The site on this SMI1/KNR4 family protein from Pseudomonadaceae posed a mixed chemical problem. Small nonpolar patches lay among acidic side chains, polar groups and exposed backbone, so a binder had to cover the greasy parts while finding partners for the polar atoms that it shielded from water. The starting design, a 64-residue minibinder, approached the site with its first and third helices.

Target sequence: MENSALIDPEIFGCRPVDQKDFTAIERLVGCPLPANIRSFLEHASGGTPAKAEFRYGKTGDGASLIQYFYAVTGKARDADLLVNVLSVLKDRIPQTTLPLAEDPGGNVVLIYLEGNRQGEVWYWDHDQEGQQSDLDANLHFISKSLQAFLASLSE

Starting binder sequence: SKIPVLRLMAKLGPEGLRETEGMTDAEARALVRREARKAAPGFSEAQVEEFLDVFMDRLARRQR

Predicted structure:
């Protein structure tokens, strides 16, 4: 089954996905992954988009680029393996978010899985990480949805 | 814009310059400055310094 909207961006270097590995991801995030996000992860796992630039912030005044999308399946020591990324970011990102991608500086693109921001895509900037109780201090809006985010990627 | 610096980081970050593992900060900074000037000869001094700052921060957070 193809979902051309979710793989519309040209993505290089994607890796095969073992469906059983979603169980570990869902356990760590504490909820089932919505179908559109699961489908995206299946198709983009570990890949690098050809058009990688995105803007962030209330006025679109920030800009970054995707180095790679996190992988669902991989070797236990892979730095881009999503379960490893979730372990590193535990208690540093909002409980209801899922990391999708990393920029070259080590900053993270997150998507909200539930709550008032459900479906929204946000930029997590490690340089602006606040006090332990203020997980919002270093979060910057990117888009209202995963599809809007992917559609916005540019040269 | 920081995009040119980030594109160079994607090419020459700590994963691309593995010899910086185990160097002192001064040694790593000198090597990285030389490599940035070679790979991005059009960078201004400010862009080179920004790249170095981003590189050294990334390196320190990876503890390599």
């Amino acid at each position: 089954m193809e979902n051309s909207a979710l793989i519309d961006p040209e993505i290089f270097g994607c890796r095969p996905v073992d469906q059983k590995d979603f169980t570990a991801i869902e356990r760590l995030v504490g909820c089932p992954l919505p179908a559109n996000i699961r489908s995206f992860l299946e198709h983009a796992s570990g890949g690098t988009p050809a058009k990688a630039e995105f803007r962030y912030g209330k006025t679109g005044d920030g800009a970054s680029l995707i180095q790679y999308f996190y992988a669902v399946t991989g070797k236990a020591r892979d730095a881009d393996l999503l379960v490893n990324v979730l372990s590193v970011l535990k208690d540093r990102i909002p409980q209801t978010t899922l990391p999708l991608a990393e920029d070259p500086g080590g900053n993270v693109v997150l998507i909200y899985l539930e709550g008032n921001r459900q479906g929204e895509v946000w930029y997590w900037d490690h340089d602006q990480e606040g006090q332990q109780s203020d997980l919002d201090a270093n979060l910057h809006f990117i888009s209202k949805s995963l599809q809007a985010f992917l559609a916005s990627l540019s040269e | 814009s920081k995009i040119p610096v980030l594109r160079l980081m994607a090419k020459l970050g700590p994963e691309g310059l593995r010899e910086t593992e185990g160097m002192t900060d001064a040694e790593a900074r000198a090597l990285v400055r030389r490599e940035a000037r070679k790979a991005a000869p059009g960078f201004s001094e400010a862009q080179v310094e920004e790249f170095l700052d981003v590189f050294m921060d990334r390196l320190a957070r990876r503890q390599r």

Every structure here was modeled, and every effect on binding is a prediction, not a measurement. Each trial was compared with the reference, meaning the best design up to that point, which at first was the starting design.

## Trial 1: position 7

With R to M at position 7, the binder was predicted to bind the target far less readily. In the reference, R7 on helix 1 formed a salt bridge with the target's E53 and lay against E53 and L65. Methionine offers a long nonpolar chain but no charge, so losing the salt bridge was a likely cause. The variant could not be placed reliably on the target, leaving its contacts unknown.

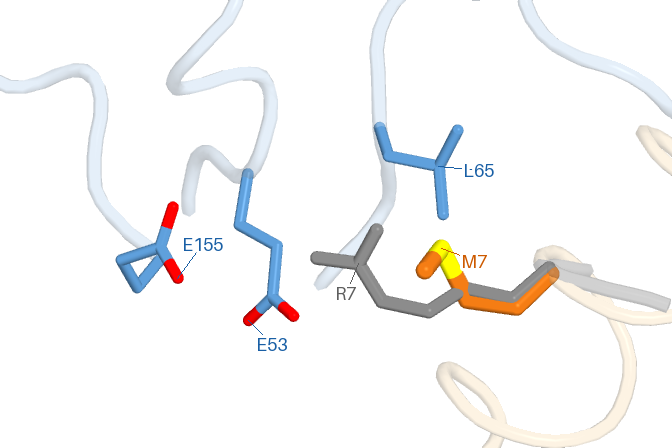
R to M at position 7, overlaid on the earlier design's pose near target E53, L65 and E155, with the old side chain gray, the new one orange and target residues blue. Only one of the repeated predictions is pictured each time, with dashes for its possible hydrogen bonds; some don't hold up in repeat predictions, and the text doesn't count them.

## Trial 2: position 9

The binder carrying M to F at position 9 fell far short of the reference in predicted binding. M9, also on helix 1, had rested against the target's loop residue P104. No dependable binding geometry emerged for the variant. Both side chains are nonpolar, so a rigid ring may simply have fitted poorly where a flexible chain could adapt.

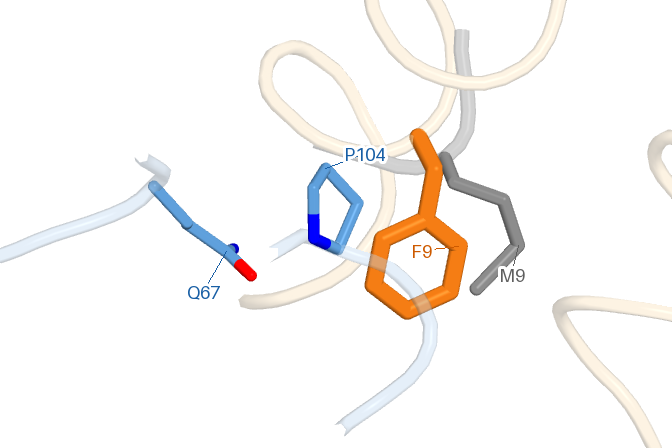
M to F at position 9, with target Q67 and P104.

## Trial 3: position 6

For L to A at position 6, computed binding was much weaker. L6 had reached from helix 1 to the target's S64, L65 and P104, bridging a strand and a loop. The variant's placement was uncertain, but a lone methyl group probably could not span that gap.

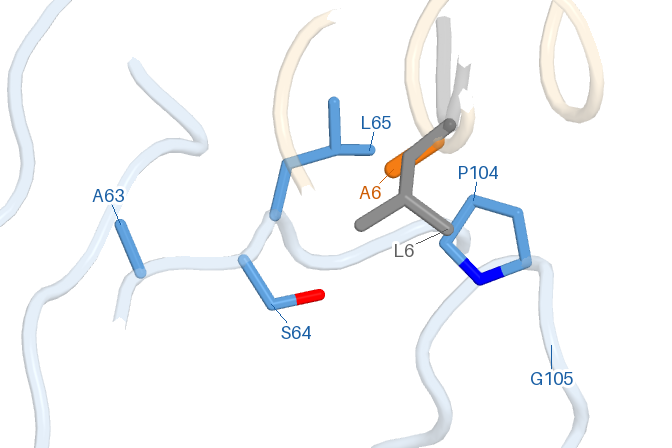
L to A at position 6, with target A63, S64, L65, P104 and G105.

## Trial 4: position 57

Changing D to E at position 57 lowered predicted binding. D57, on helix 3, hydrogen-bonded to the target's H126 and sat near the like-charged D127. E57 kept both features and added packing against H126, so the contacts did not explain the decline. The starting design remained the reference.

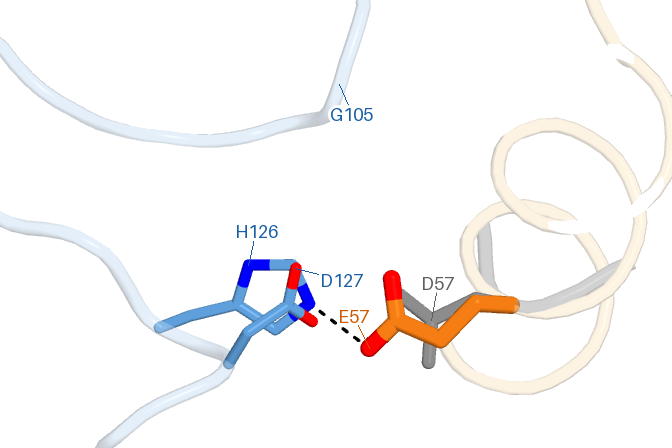
D to E at position 57, with target G105, H126 and D127.

## Trial 5: position 10

With A to W at position 10 in place, the binder was predicted to outbind the reference. A10 on helix 1 had touched only the target's P104. W10 also lay against T48, L65 and Q67, hydrogen-bonded to the backbone of I66, and used its own backbone to bond with Q67. Elsewhere, binder R58 gained a hydrogen bond to the P104 backbone, while R7 stopped packing against E53.

Tryptophan combines a broad nonpolar face with a hydrogen bond donor, which plausibly suited this partly polar surface. This variant became the reference.

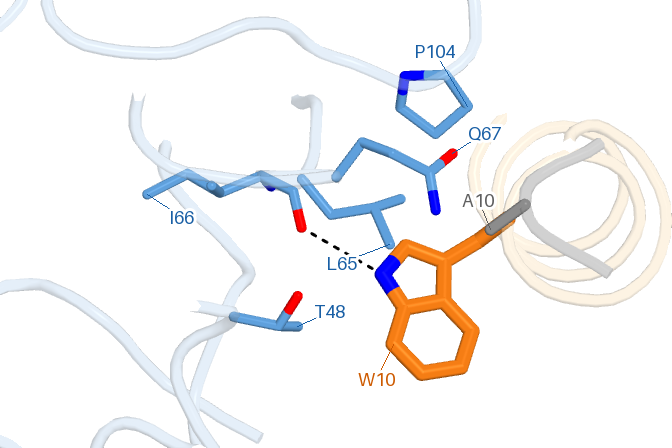
A to W at position 10, with target T48, L65, I66, Q67 and P104.

## Trial 6: position 61

After R to Q at position 61, the binder was expected to bind more readily. Both residues, on helix 3, hydrogen-bonded to the target's H126 and G105 backbone and nestled against H126. Binder L6 lost its contact with P104, and R58 lost its bond to that residue's backbone. These changes did not account for the gain, although they showed that a neutral amide could make the same contacts as arginine. Q61 joined W10 in the reference.

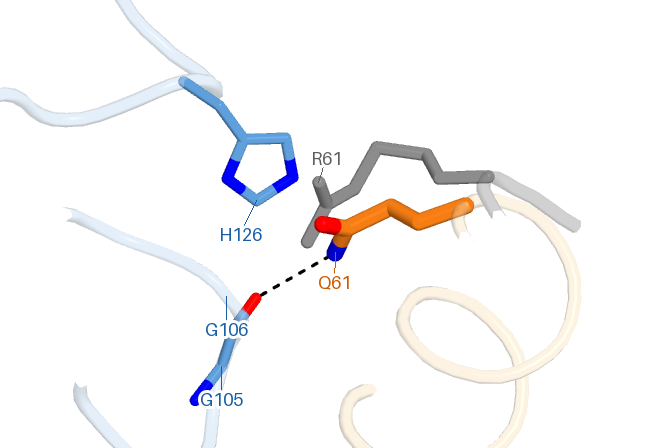
R to Q at position 61, with target G105, G106 and H126.

## Trial 7: positions 57 and 64

Pairing D to E at position 57 with R to A at position 64 gave a binder that trailed the reference in predicted binding. E57 again bonded to the target's H126 and stayed near D127. The binder's loop residue R64 had been near the like-charged target R92, whereas A64 made no lasting contact. Binder W10 picked up target A52 and P14 packed against Q67, but Q61 lost its G105 bond and its packing on H126.

Removing a possible repulsion was therefore not enough. The decline agreed with trial 4, but the two mutations' shares could not be separated.

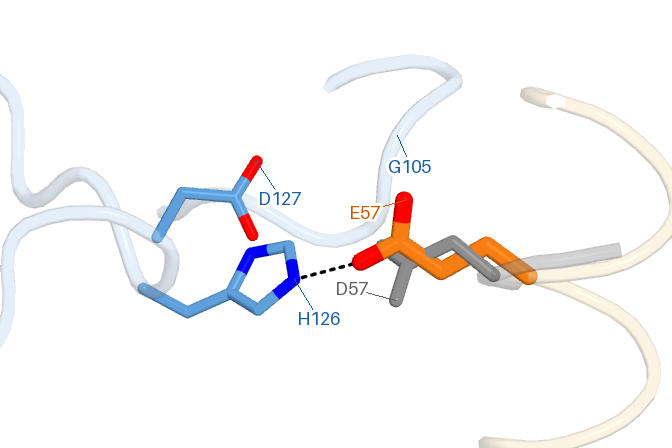
D to E at position 57, with target G105, H126 and D127.

## Trial 8: positions 3 and 64

The variant with I to V at position 3 and R to H at position 64 had weaker computed binding. I3 on helix 1 had lain against the target's E53, A63 and S64, and valine, one carbon shorter, no longer reached S64. H64 lost arginine's proximity to target R92 and found no stable partner. Thinner packing was a plausible cause, but neither mutation was tested alone.

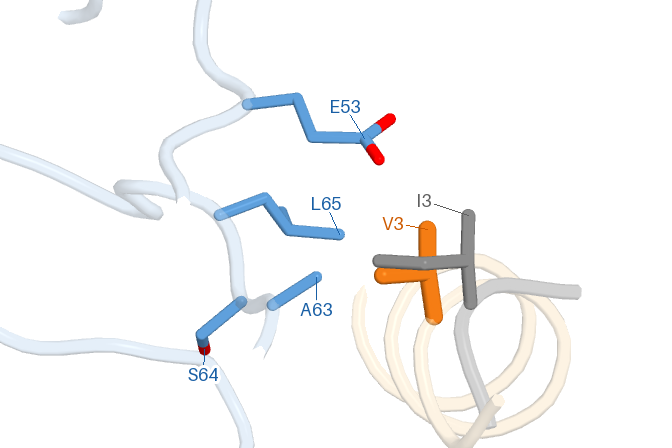
I to V at position 3, with target E53, A63, S64 and L65.

## Trial 9: positions 2 and 59

Combining K to R at position 2 with L to R at position 59 raised predicted binding. K2 on helix 1 had bonded to the target's Y56 in the starting design but had no persistent contact in the reference. R2 hydrogen-bonded to Y56, Y123 and the A63 backbone, and binder L6 regained P104. Position 59, on helix 3, had no regular target contact before or after.

Arginine's guanidinium group can donate hydrogen bonds in several directions, making R2 the more obvious explanation, though an indirect effect of R59 remained possible. Both mutations entered the reference.

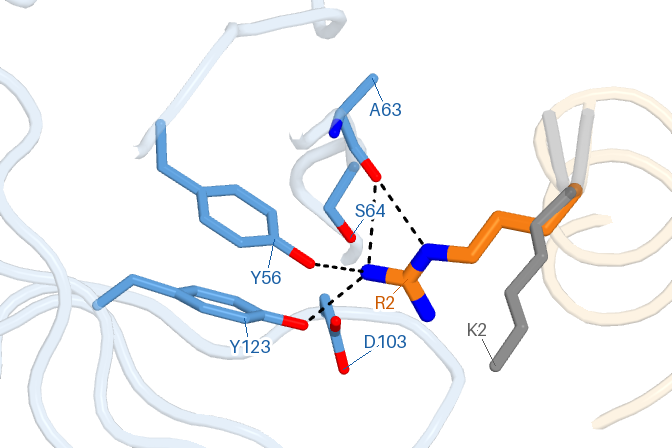
K to R at position 2, with target Y56, A63, S64, D103 and Y123.

## Trial 10: position 58

With R to Q at position 58, the binder appeared in the model to bind far more weakly. R58 on helix 3 had formed a salt bridge with the target's E102 while lying over G105 and G106. Q58 still touched G105 and bonded to the G106 backbone, but the salt bridge was gone. Binder Q61 also lost its G105 bond and its packing on H126. A neutral hydrogen bond was apparently a poor substitute for the charge pair.

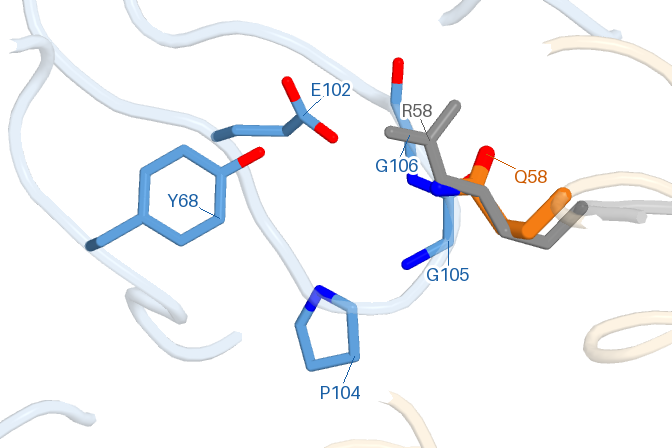
R to Q at position 58, with target Y68, E102, P104, G105 and G106.

## Trial 11: positions 2 and 58

Given R to A at position 2 and R to Q at position 58, the binder was predicted to bind much less readily. A2 kept none of arginine's bonds to target Y56, Y123 and A63, and Q58 again traded the E102 salt bridge for a G106 backbone bond. Binder L6 lost L65, and D57 drew away from H126 and D127. Since Q58 alone had caused a large drop, the cost of A2 was unclear.

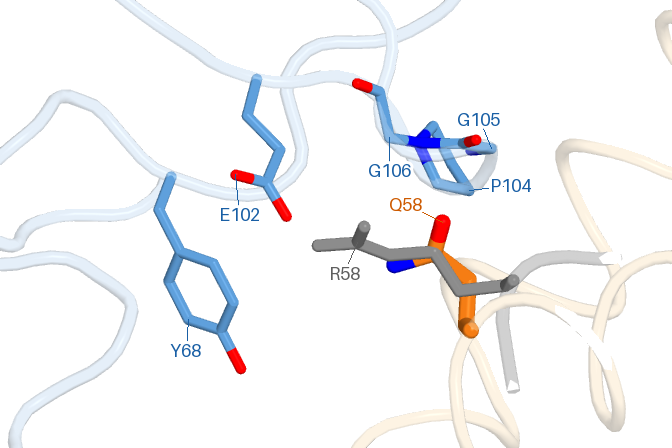
R to Q at position 58, with target Y68, E102, P104, G105 and G106.

## Trial 12: position 6

The binder bearing G in place of L at position 6 lagged far behind the reference in modeled binding. L6 had been tucked against the target's S64, L65 and P104, and the variant found no convincing position on the target. Glycine has no side chain and tends to destabilize helices. Because helix-friendly alanine had also fared badly, missing nonpolar bulk was the simpler shared explanation.

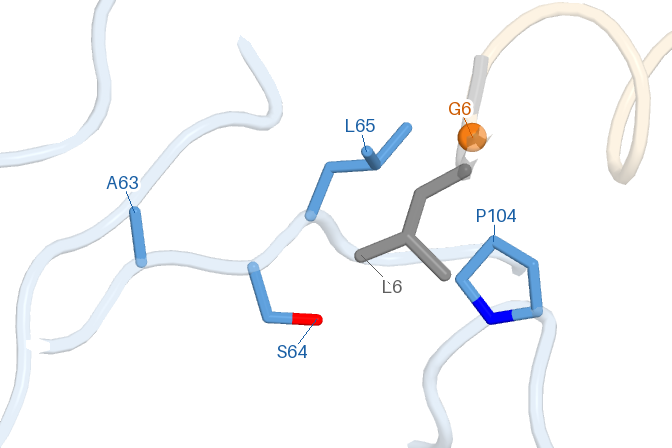
L to G at position 6, overlaid on the earlier design's pose near target A63, S64, L65 and P104.

## Trial 13: position 2

For R to I at position 2, predicted binding was below that of the reference. Isoleucine only grazed the target's A63 and could not replace the hydrogen bonds to Y56, Y123 and the A63 backbone. With R59 still present, this supported a contribution from R2 itself, probably through its reach and its donors.

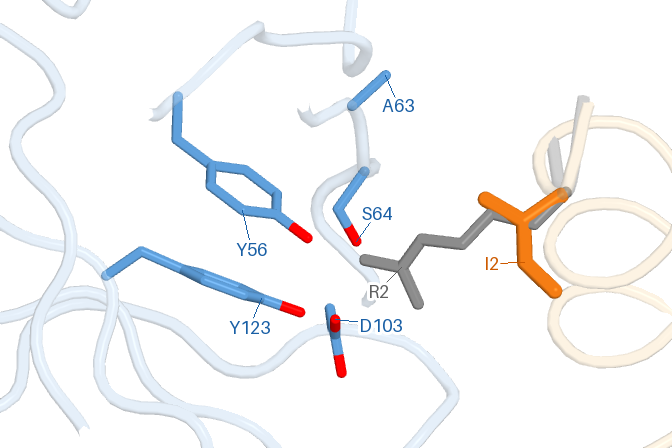
R to I at position 2, with target Y56, A63, S64, D103 and Y123.

## Trial 14: position 61

Changing Q to E at position 61 reduced computed binding. E61 kept a hydrogen bond to the target's H126 but lost the packing there and the bond to the G105 backbone. Binder L6 also lost L65, and D57 left H126 and D127. Arginine and glutamine can both donate to a backbone carbonyl, whereas charged glutamate cannot, which may explain the lost bond. Extra negative charge may also have been unwelcome on this acidic surface.

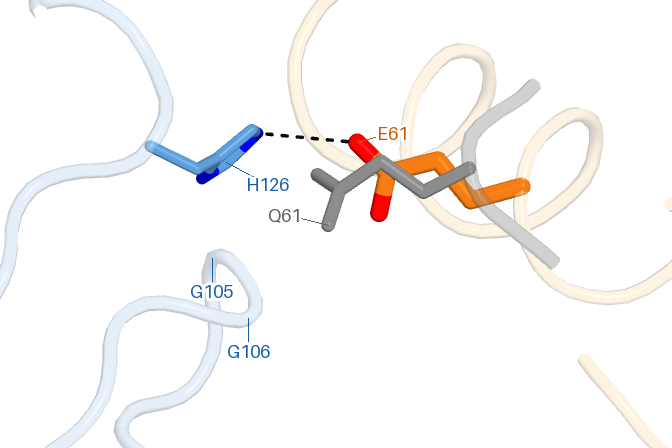
Q to E at position 61, with target G105, G106 and H126.

## Trial 15: position 14

With P to L at position 14, the binder was predicted to fall well behind the reference. Both residues, on helix 1, only brushed the target's Q67. Binder W10 lost its backbone bond to Q67, while R7 gained a salt bridge with target E155. Such modest changes hardly explained so large a drop. Proline restricts the backbone and may have helped to position W10.

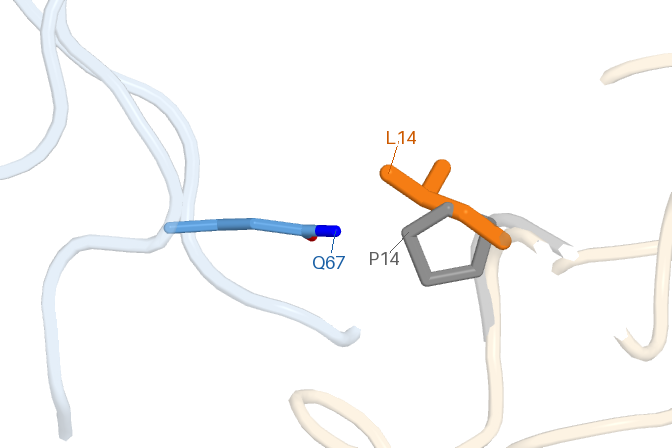
P to L at position 14, with target Q67.

## Trial 16: position 58

After R to A at position 58, the binder was expected to bind far less readily. A58 scarcely reached the target's G105, giving up the E102 salt bridge and the G106 contact. Binder Q61 lost its bonds to G105 and H126, though I3 gained contact with L65. As with glutamine, removing arginine both broke the charge pair and disturbed Q61, suggesting that R58 anchored this part of helix 3.

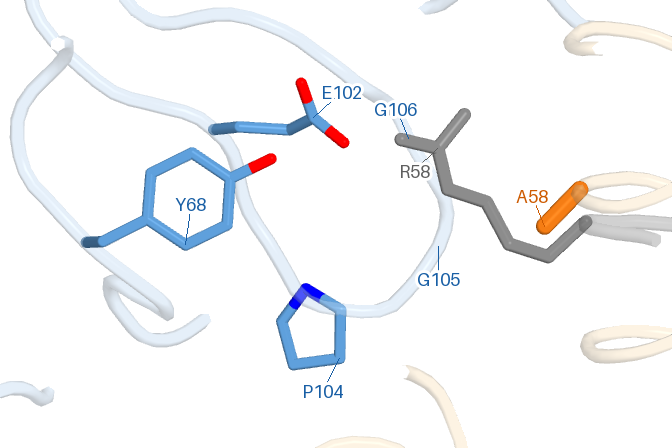
R to A at position 58, with target Y68, E102, P104, G105 and G106.

## What the target wants from a binder

The best design came from trial 9 and carried K to R at position 2, A to W at position 10, L to R at position 59 and R to Q at position 61. Its predicted binding was far better than that of the starting design, and its interface was modeled with confidence.

Final binder sequence: SRIPVLRLMWKLGPEGLRETEGMTDAEARALVRREARKAAPGFSEAQVEEFLDVFMDRRAQRQR

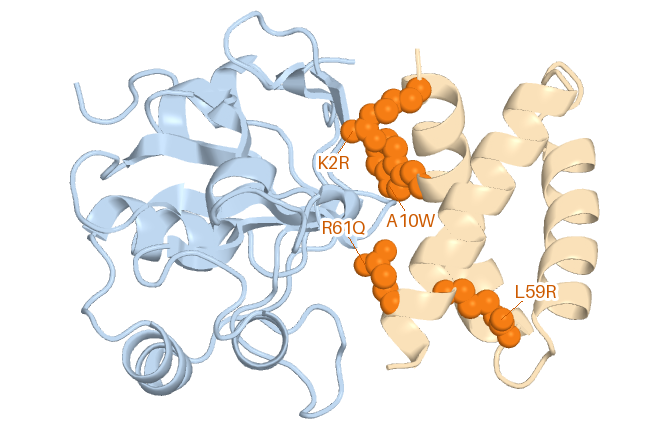
The final complex, with the target pale blue, the binder pale orange and the side chains that differ from the start as orange spheres.

On helix 1, the predictions favored a nonpolar core of L6, flexible M9 and broad W10 over the target's L65 and P104, with I3 alongside on less direct evidence. Around it they favored long, positively charged side chains: R7 for the target's E53, R2 for Y56, Y123 and the A63 backbone, and, on helix 3, R58 for E102. Near the target's G105 and H126, they preferred a neutral amide at position 61 and the shorter acid at position 57. Proline was worth keeping at position 14 despite its minimal contact, while the roles of R59 and R64 remained unresolved.

The changes most strongly disfavored were removing the charge at position 7 or 58, shrinking L6, putting phenylalanine at position 9 and replacing P14 with leucine. Isoleucine at position 2 and glutamate at position 57 or 61 carried smaller but clear predicted costs.